Interviewer: The target is a four-helix bundle copper-binding protein from Planctomycetaceae.

Target sequence: MKTLLAFCATLGLLMVTSTASAHTSPEDLAARCVGAVNGIVDRCQNAAADETQECLQKIRRLLAEGRERAARRVAADCIESATERTENCAKRINRICDECVDQLVSLGAPQLARRVNSACEDAISDLRSTLQRQKNAIRSAFGG

Starting nanobody, numbered sequentially along the chain: EVQLVESGGGLVQAGGSLRLSCVASGIFFSSAEMAWYRQPPGNERDWVATIDGDSTSYADSVKGRFTVSRDNAKNTLYLQMNSLEPEDTATYYCWDDAQDIWGQGTLVTVSS

Here is the predicted structure of the unmutated complex.
């Protein structure tokens, strides 16, 4: 190792390619990747459910008071907030997915990388479907 | 198995500085959102600072005094704490979003 440092540019590249994966099997890495993505999805979906409940309670209260313009402003704010939360969740997932795919390819496991990428795409699709359901639920409070 | 290990805590006088470290043994260090929390004696755990990609954010009580950063080559998260006050006395924990895990904590005591 130390005598090879005389060719340090090559060693630097080798250090980068081996730092994350020297002791991890591709199968173990892929499982950890899917687990991390699923964990983020679960926490995001729970936050979405809580947010939707809080929004609907506020809207229903204002509508019962005859304050429709105020209720519609709350609905718009809730949809904006849900959209921003969904985008932030997707960014968290994509960072993990990009790292996972890169590492699996580096380990010579491109088929596992494709499987992880497919799981990531499904996860983001699930988040976006939840956002649409949130929007529909909020909009339905006004006459659906 | 993924672990987070904090270090660098100790006794420091008010106005002093301290740098906390959190060494991660996981595989998502550079890509995961990570954060520092603190638990003052007899109180709940409070958020302190977050790093996510290149973005950082801070609790109002520490803005301008604390800086979160990370060294991806060393898998280490840092919290630089300057202008320390007795109210900063707490056990400091790091947190990893990808694994939803916490370190064991490192105690910081700020004396007046």
């Amino acid at each position: 190792m130390k005598t090879l440092l005389a060719f340090c540019a090559t060693l630097g590249l080798l250090m980068v390619t081996s730092t994350a994966s020297a002791h991890t099997s591709p199968e173990d890495l892929a499982a950890r990747c899917v687990g991390a993505v699923n964990g983020i999805v679960d926490r995001c979906q729970n936050a979405a459910a809580d947010e939707t409940q809080e929004c609907l309670q506020k809207i229903r209260r204002l509508l019962a008071e005859g304050r429709e313009r105020a209720a519609r402003r709350v609905a718009a704010d809730c949809i904006e907030s849900a959209t921003e939360r969904t985008e932030n969740c997707a960014k968290r997932i994509n960072r993990i997915c990009d790292e996972c795919v890169d590492q699996l390819v580096s380990l010579g496991a491109p088929q596992l990388a494709r499987r992880v990428n497919s799981a990531c795409e499904d996860a983001i699709s699930d988040l976006r479907s939840t956002l649409q359901r949130q929007k529909n639920a909020i909009r339905s409070a006004f006459g659906g | 198995e993924v672990q987070l290990v904090e270090s660098g805590g100790g006794l420091v006088q008010a106005g002093g500085s301290l740098r906390l470290s959190c060494v991660a043994s996981g595989i998502f260090f550079s890509s995961a959102e990570m954060a520092w929390y603190r638990q003052p004696p007899g109180n709940e755990r409070d958020w302190v600072a977050t790093i996510d990609g290149d973005s950082t954010s801070y609790a109002d009580s520490v803005k301008g005094r604390f800086t979160v950063s990370r060294d991806n080559a060393k898998n280490t998260l840092y919290l630089q704490m300057n202008s320390l006050e007795p109210e900063d006395t707490a056990t400091y924990y790091c947190w990893d979003d990808a694994q939803d895990i916490w370190g064991q904590g490192t105690l910081v005591t700020v004396s007046s």

Designer: Every structure and outcome here is a computed prediction, and none is a laboratory measurement.

Interviewer: Is the Q99N variant predicted to be a stronger binder?

Designer: Yes, stronger. The starting design has no reliable pose, whereas this one docks, with Asn99 in the binder's CDR3 loop hydrogen bonding to target Arg32. The shorter side chain may position its amide better. Q99N becomes the current lead.

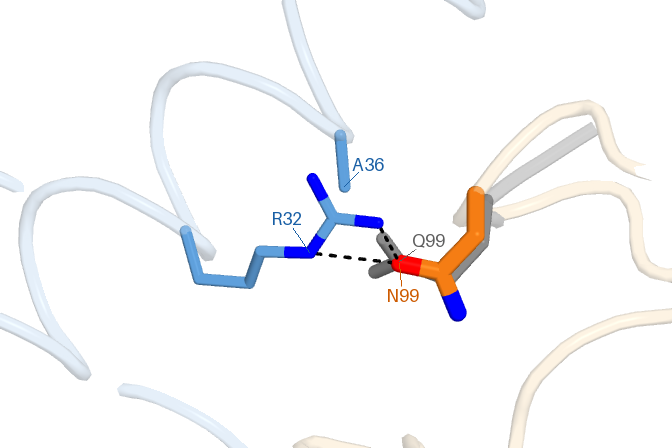
Q99N near target Arg32 and Ala36, with the old side chain gray, the new one orange and target residues blue. Only one of the repeated predictions is pictured each time, with dashes for its possible hydrogen bonds; the text follows the consensus of the predictions, so the two can differ.

Interviewer: Do S30G and S31D together hurt or help predicted binding?

Designer: They hurt badly, leaving no dependable pose. In the lead, both CDR1 serines hydrogen bond to target Glu99, and Ser31 also rests against target Arg95. Glycine removes a hydroxyl and aspartate brings a negative charge toward that glutamate, so either could be responsible.

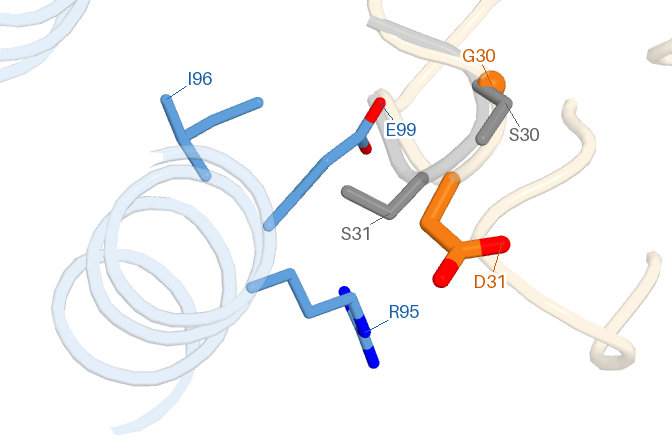
S30G and S31D overlaid on the earlier pose, with target Arg95, Ile96 and Glu99.

Interviewer: Is modelled binding preserved with G53H?

Designer: Yes, essentially preserved. Gly53 in CDR2 has no consistent contact, and histidine only grazes target Arg95. The salt bridge from binder Glu33 to target Arg92 disappears, hinting that it may be dispensable. The lead stays unchanged.

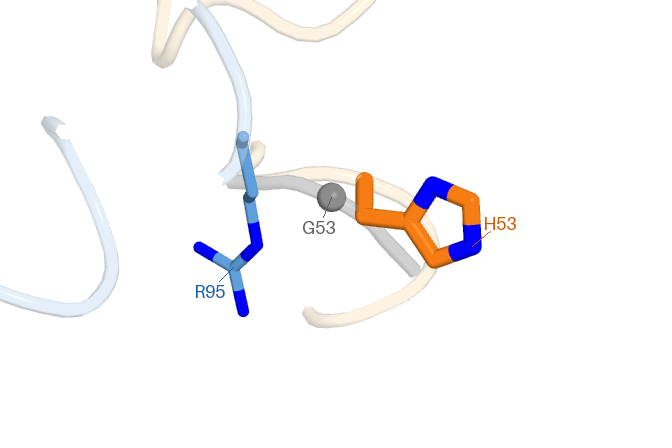
G53H beside target Arg95.

Interviewer: Compared with the current lead, does I27Y with F28S improve predicted binding?

Designer: No, it declines sharply. In the lead's CDR1, Ile27 lies against target Leu29 and Arg32, while Phe28 brushes target Glu99. The variant has no convincing pose. Enlarging one hydrophobic residue or stripping the ring from the other could each disturb the loop's fit.

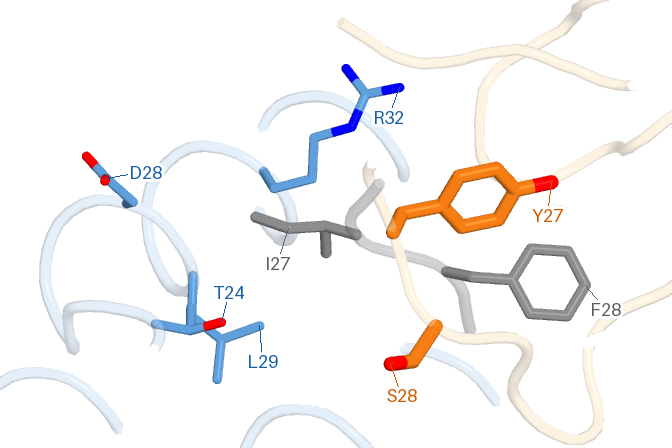
I27Y and F28S overlaid on the earlier pose, with target Thr24, Asp28, Leu29 and Arg32.

Interviewer: Before I order S30Y, is it expected to hurt binding?

Designer: Yes, binding suffers in the prediction, and the pose becomes uncertain. Binder Ser30 hydrogen bonds to target Glu99 through both backbone and side chain. Tyrosine keeps a hydroxyl, but probably holds it too far out to reproduce that arrangement.

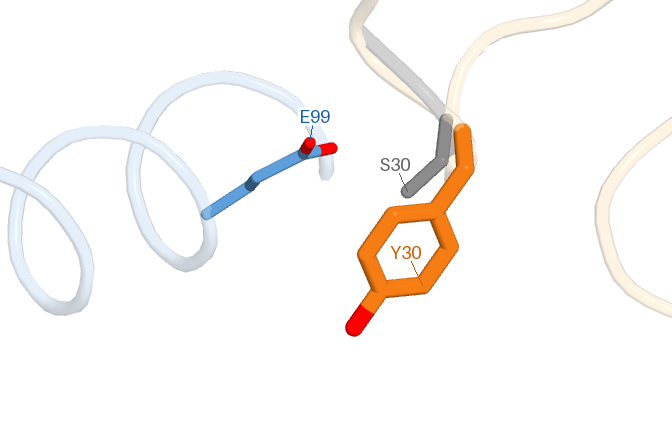
S30Y beside target Glu99.

Interviewer: Is A32M with D52R a predicted improvement or a regression?

Designer: A large regression, with no settled pose. In the lead, Ala32 of CDR1 just reaches target Ile96, and Asp52 of CDR2 forms a salt bridge with target Arg95. Reversing that charge could cause repulsion, and methionine could crowd the interface. This trial cannot separate the two.

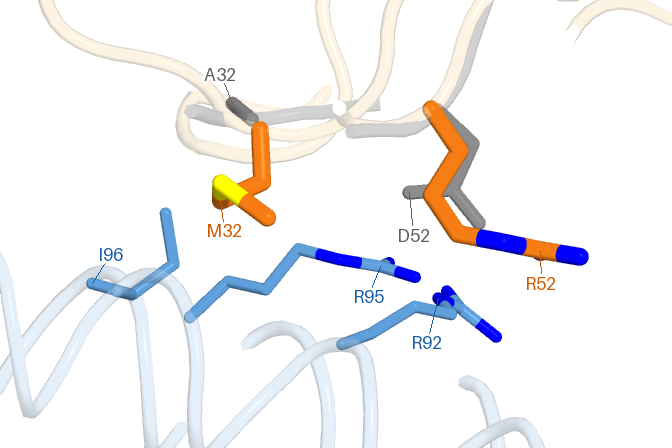
A32M and D52R overlaid on the earlier pose, with target Arg92, Arg95 and Ile96.

Interviewer: Does E33Y with D52E make a stronger binder in the model?

Designer: No, a much weaker one that fails to dock reliably. The lead's Glu33 and Asp52 pair with target Arg92 and Arg95, respectively. D52E keeps the charge but lengthens its reach, while E33Y swaps charge for a bulky ring. Either might spoil the fit.

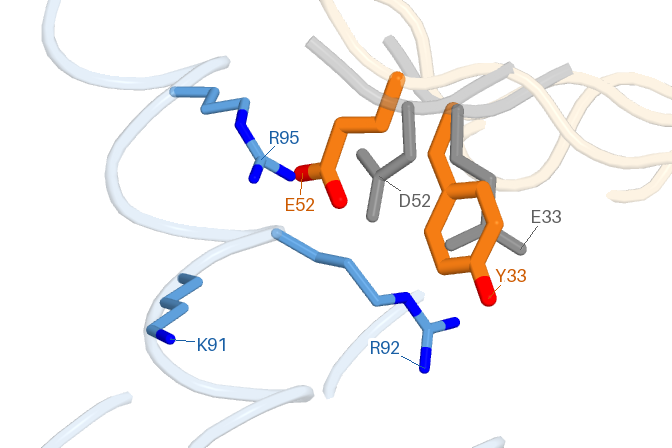
E33Y and D52E overlaid on the earlier pose, with target Lys91, Arg92 and Arg95.

Interviewer: Say whether S30G with G53Y hurts or helps predicted binding.

Designer: It hurts, and the placement becomes doubtful. Glycine removes the binder's Ser30 hydroxyl from target Glu99, while tyrosine adds bulk at a position with no regular contact. Since binder position 53 tolerates histidine, I suspect the serine loss, though neither mutation is isolated.

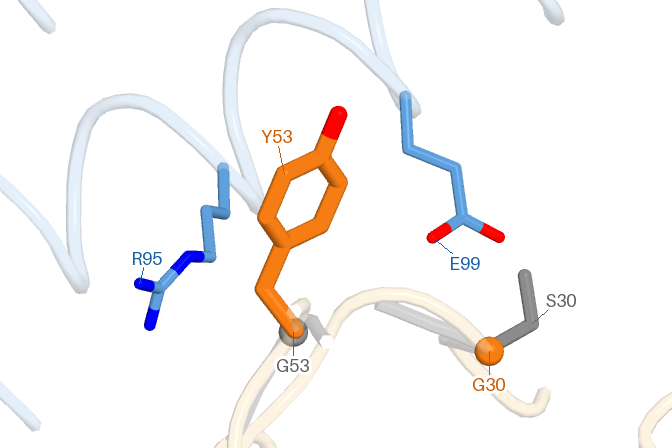
S30G and G53Y near target Arg95 and Glu99.

Interviewer: Does modelled binding hold up with A32T and D100T?

Designer: No, it is greatly reduced, with no trustworthy pose. Asp100 in the lead's CDR3 rests on target Arg43 and forms a salt bridge with it. Threonine removes that charge, and also replaces binder Ala32 with a branched side chain near target Ile96. I cannot say which matters more.

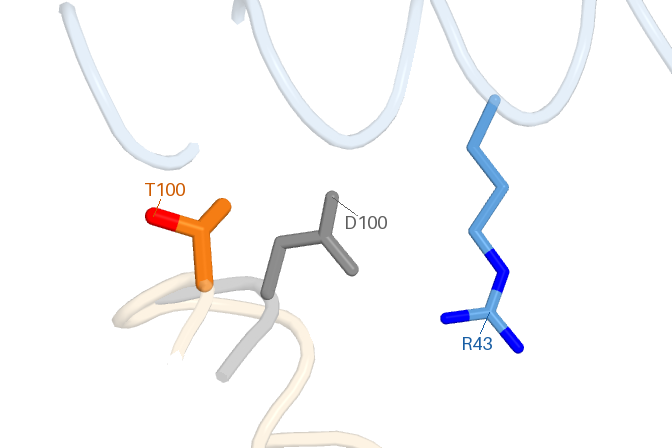
D100T beside target Arg43.

Interviewer: Against the current lead, has predicted binding improved with F29E?

Designer: No, it has fallen steeply, and the docking is unreliable. Phe29 in the lead's CDR1 nestles among target Arg32, Cys33, Ile96, Glu99 and Cys100, spanning two helices. Glutamate probably fares poorly because it puts a charge into a partly nonpolar patch beside another acid.

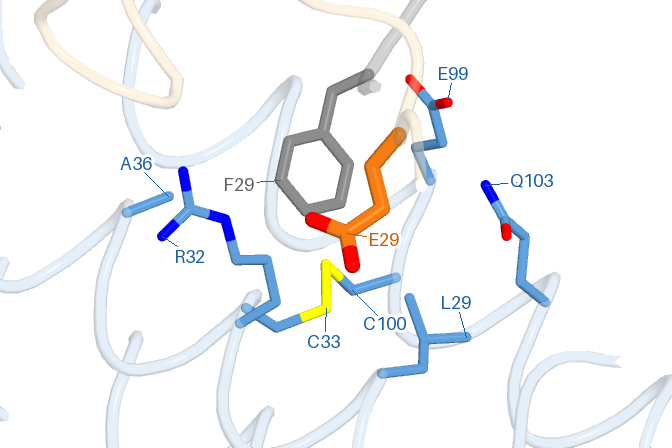
F29E overlaid on the earlier pose, with target Leu29, Arg32, Cys33, Ala36, Glu99, Cys100 and Gln103.

Interviewer: Before D100N goes on the order sheet, does it hurt predicted binding?

Designer: No, it is essentially neutral. Asparagine still leans on target Arg43, although the salt bridge goes, as does binder Ile27's contact with target Leu29. The charge at binder position 100 therefore seems optional when the shape is kept. The lead retains aspartate.

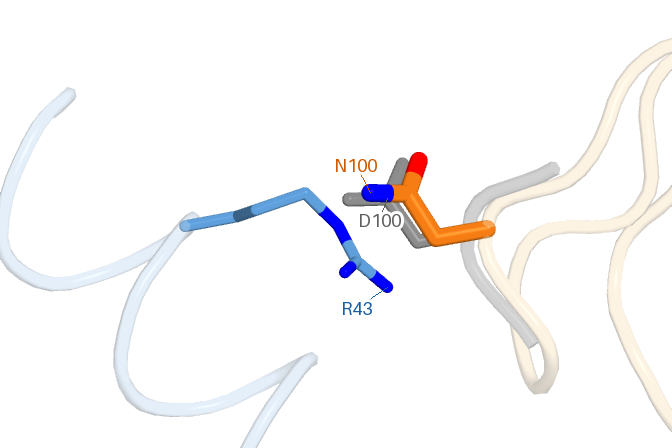
D100N beside target Arg43.

Interviewer: Is S31L an improvement or a regression in the model?

Designer: A severe regression, without a credible pose. Binder Ser31 sits against target Arg95 and hydrogen bonds to target Glu99 through backbone and side chain. Leucine has no hydroxyl and needs more room, which suggests this spot suits something small and polar.

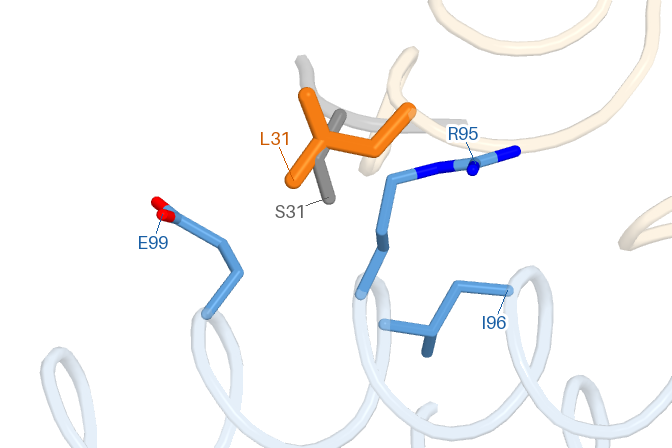
S31L near target Arg95, Ile96 and Glu99.

Interviewer: Is the D97W variant expected to bind more strongly?

Designer: No, far more weakly, and it finds no clear pose. Asp97 in the lead's CDR3 forms salt bridges with both target Arg43 and Arg92, plus a backbone hydrogen bond with Arg43. Tryptophan cannot supply the charge that links those two helices, and its size may compound the loss.

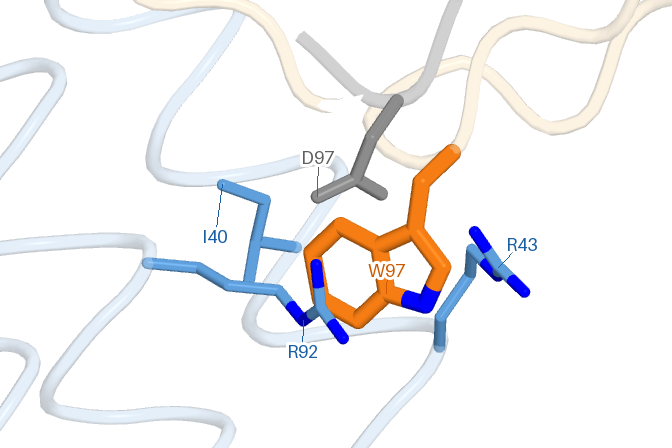
D97W among target Ile40, Arg43 and Arg92.

Interviewer: Does F29L hurt or help modelled binding?

Designer: It hurts, and the pose is no longer dependable. Leucine keeps binder position 29 hydrophobic, but presumably cannot cover the patch around target Cys33, Ile96 and Cys100 as the broad phenylalanine ring does.

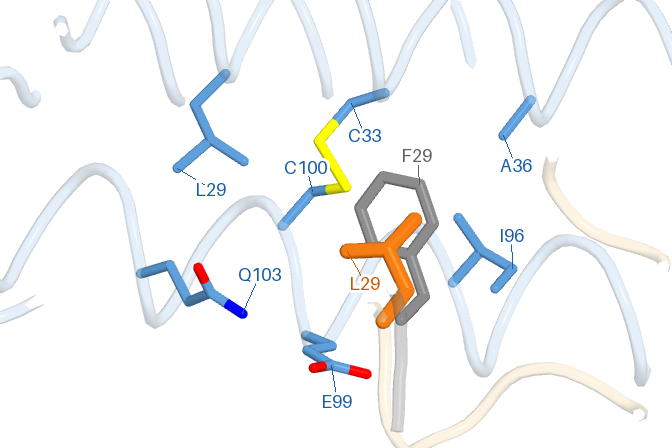
F29L among target Leu29, Cys33, Ala36, Ile96, Glu99, Cys100 and Gln103.

Interviewer: Is predicted binding preserved with E33L?

Designer: Preserved and greatly improved. This CDR1 position trades its salt bridge with target Arg92 for packing against the same residue, plausibly along the arginine's hydrocarbon stem. Binder Asp52 gains packing with target Arg95, while binder Ile27 and Ser31 lose theirs with target Leu29 and Arg95, respectively. E33L joins Q99N in the current lead.

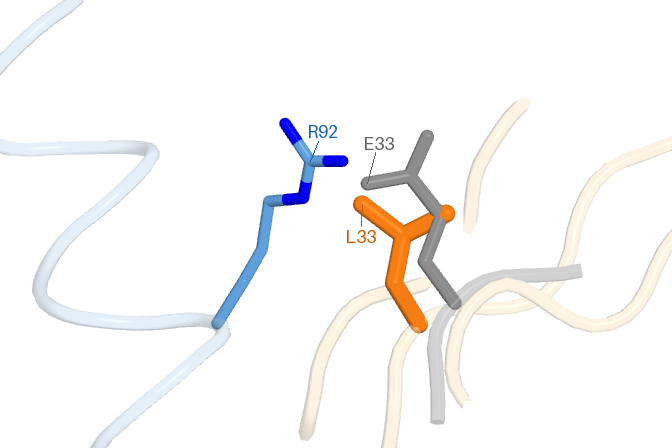
E33L beside target Arg92.

Interviewer: Compared with that lead, do G26Y and G53Q improve predicted binding?

Designer: No, it drops heavily, with no secure pose. The lead's Gly26 in CDR1 has no lasting contact, and its Gly53 only skims target Arg95, so the contacts do not explain this. Replacing glycine might restrict a backbone shape that one of the loops needs.

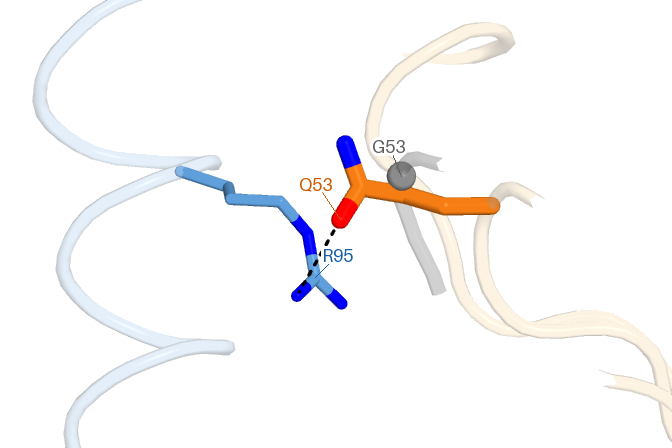
G53Q beside target Arg95.

Interviewer: If I order A32V, should I expect it to hurt binding?

Designer: Yes, predicted binding suffers. Valine packs against target Ile96, as alanine does in the current lead, but binder Phe29 loses its contact with that isoleucine. The extra bulk may nudge the neighbouring ring away.

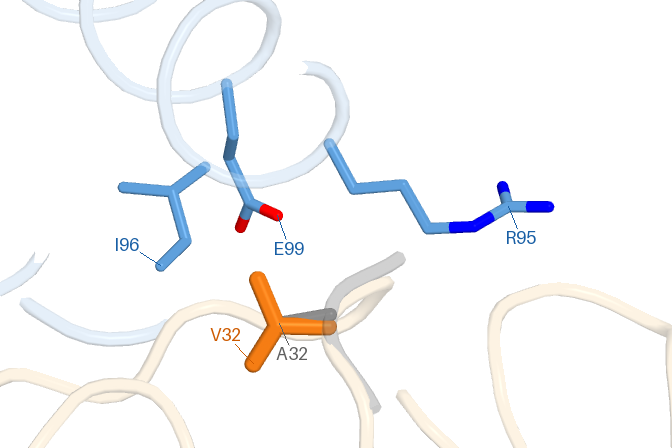
A32V near target Arg95, Ile96 and Glu99.

Interviewer: Is A32S with D97E a modelled improvement or a regression?

Designer: An improvement. Binder Glu97 keeps the aspartate's salt bridges to target Arg43 and Arg92, its backbone hydrogen bond to Arg43 and its contact with target Ile40, and adds packing against Arg92. Binder Ser32 touches target Ile96 more lightly than alanine does.

The pose also shifts. Binder Phe28 gains contacts with target Ala36, Ile96 and Cys100, while binder Phe29 leaves target Cys33, Ile96 and Cys100. Neither mutation can take sole credit, and both are carried forward.

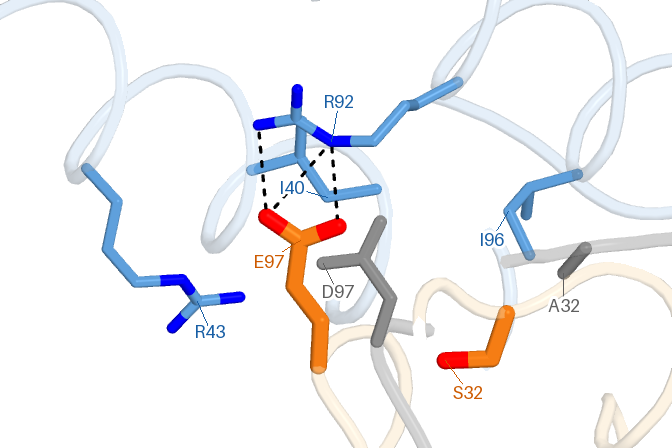
A32S and D97E with target Ile40, Arg43, Arg92 and Ile96.

Interviewer: Which design is best overall?

Designer: The one carrying Q99N, E33L, A32S and D97E. It has a confidently modelled interface and is predicted to bind far better than the start.

Its sequence is: EVQLVESGGGLVQAGGSLRLSCVASGIFFSSSLMAWYRQPPGNERDWVATIDGDSTSYADSVKGRFTVSRDNAKNTLYLQMNSLEPEDTATYYCWDEANDIWGQGTLVTVSS

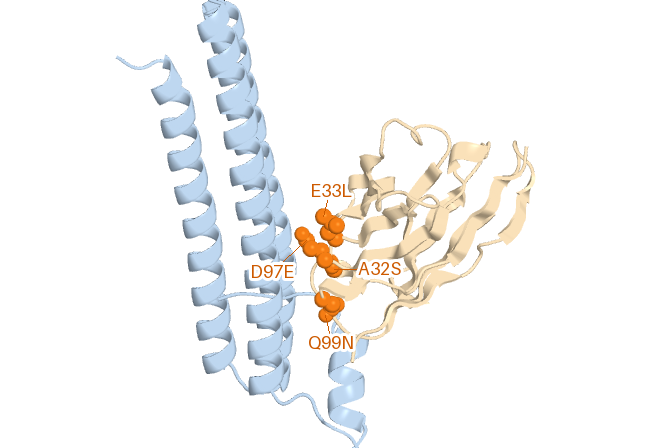
The final complex, with the target pale blue, the binder pale orange and side chains that differ from the start as orange spheres.

Interviewer: What does this target want from a binder?

Designer: The predictions favor an aromatic ring from CDR1 on the patch around target Cys33, Ile96 and Cys100. Phe28 provides it in the final design, as Phe29 does before the shift, with Ile27 alongside on target Arg32. They also favor an acid at binder position 97 bridging target Arg43 and Arg92, and leucine at binder position 33 against Arg92.

Small residues appear to suit binder positions 30 to 32, particularly Ser31 with its hydrogen bond to target Glu99. Binder Asp52 pairs with target Arg95 and seems worth keeping, although it only ever changes alongside another mutation. In CDR3, Trp95 and Asp100 meet target Arg43, and Ala98 meets target Ile96. Asn99 helps establish a pose but is not among the final contacts.

The predictions argue against bulk at binder positions 30 to 32, glutamate or leucine in place of Phe29, and tryptophan at position 97. Nor does every target arginine need another acid: binder position 100 does about as well with asparagine, and position 33 does far better with leucine.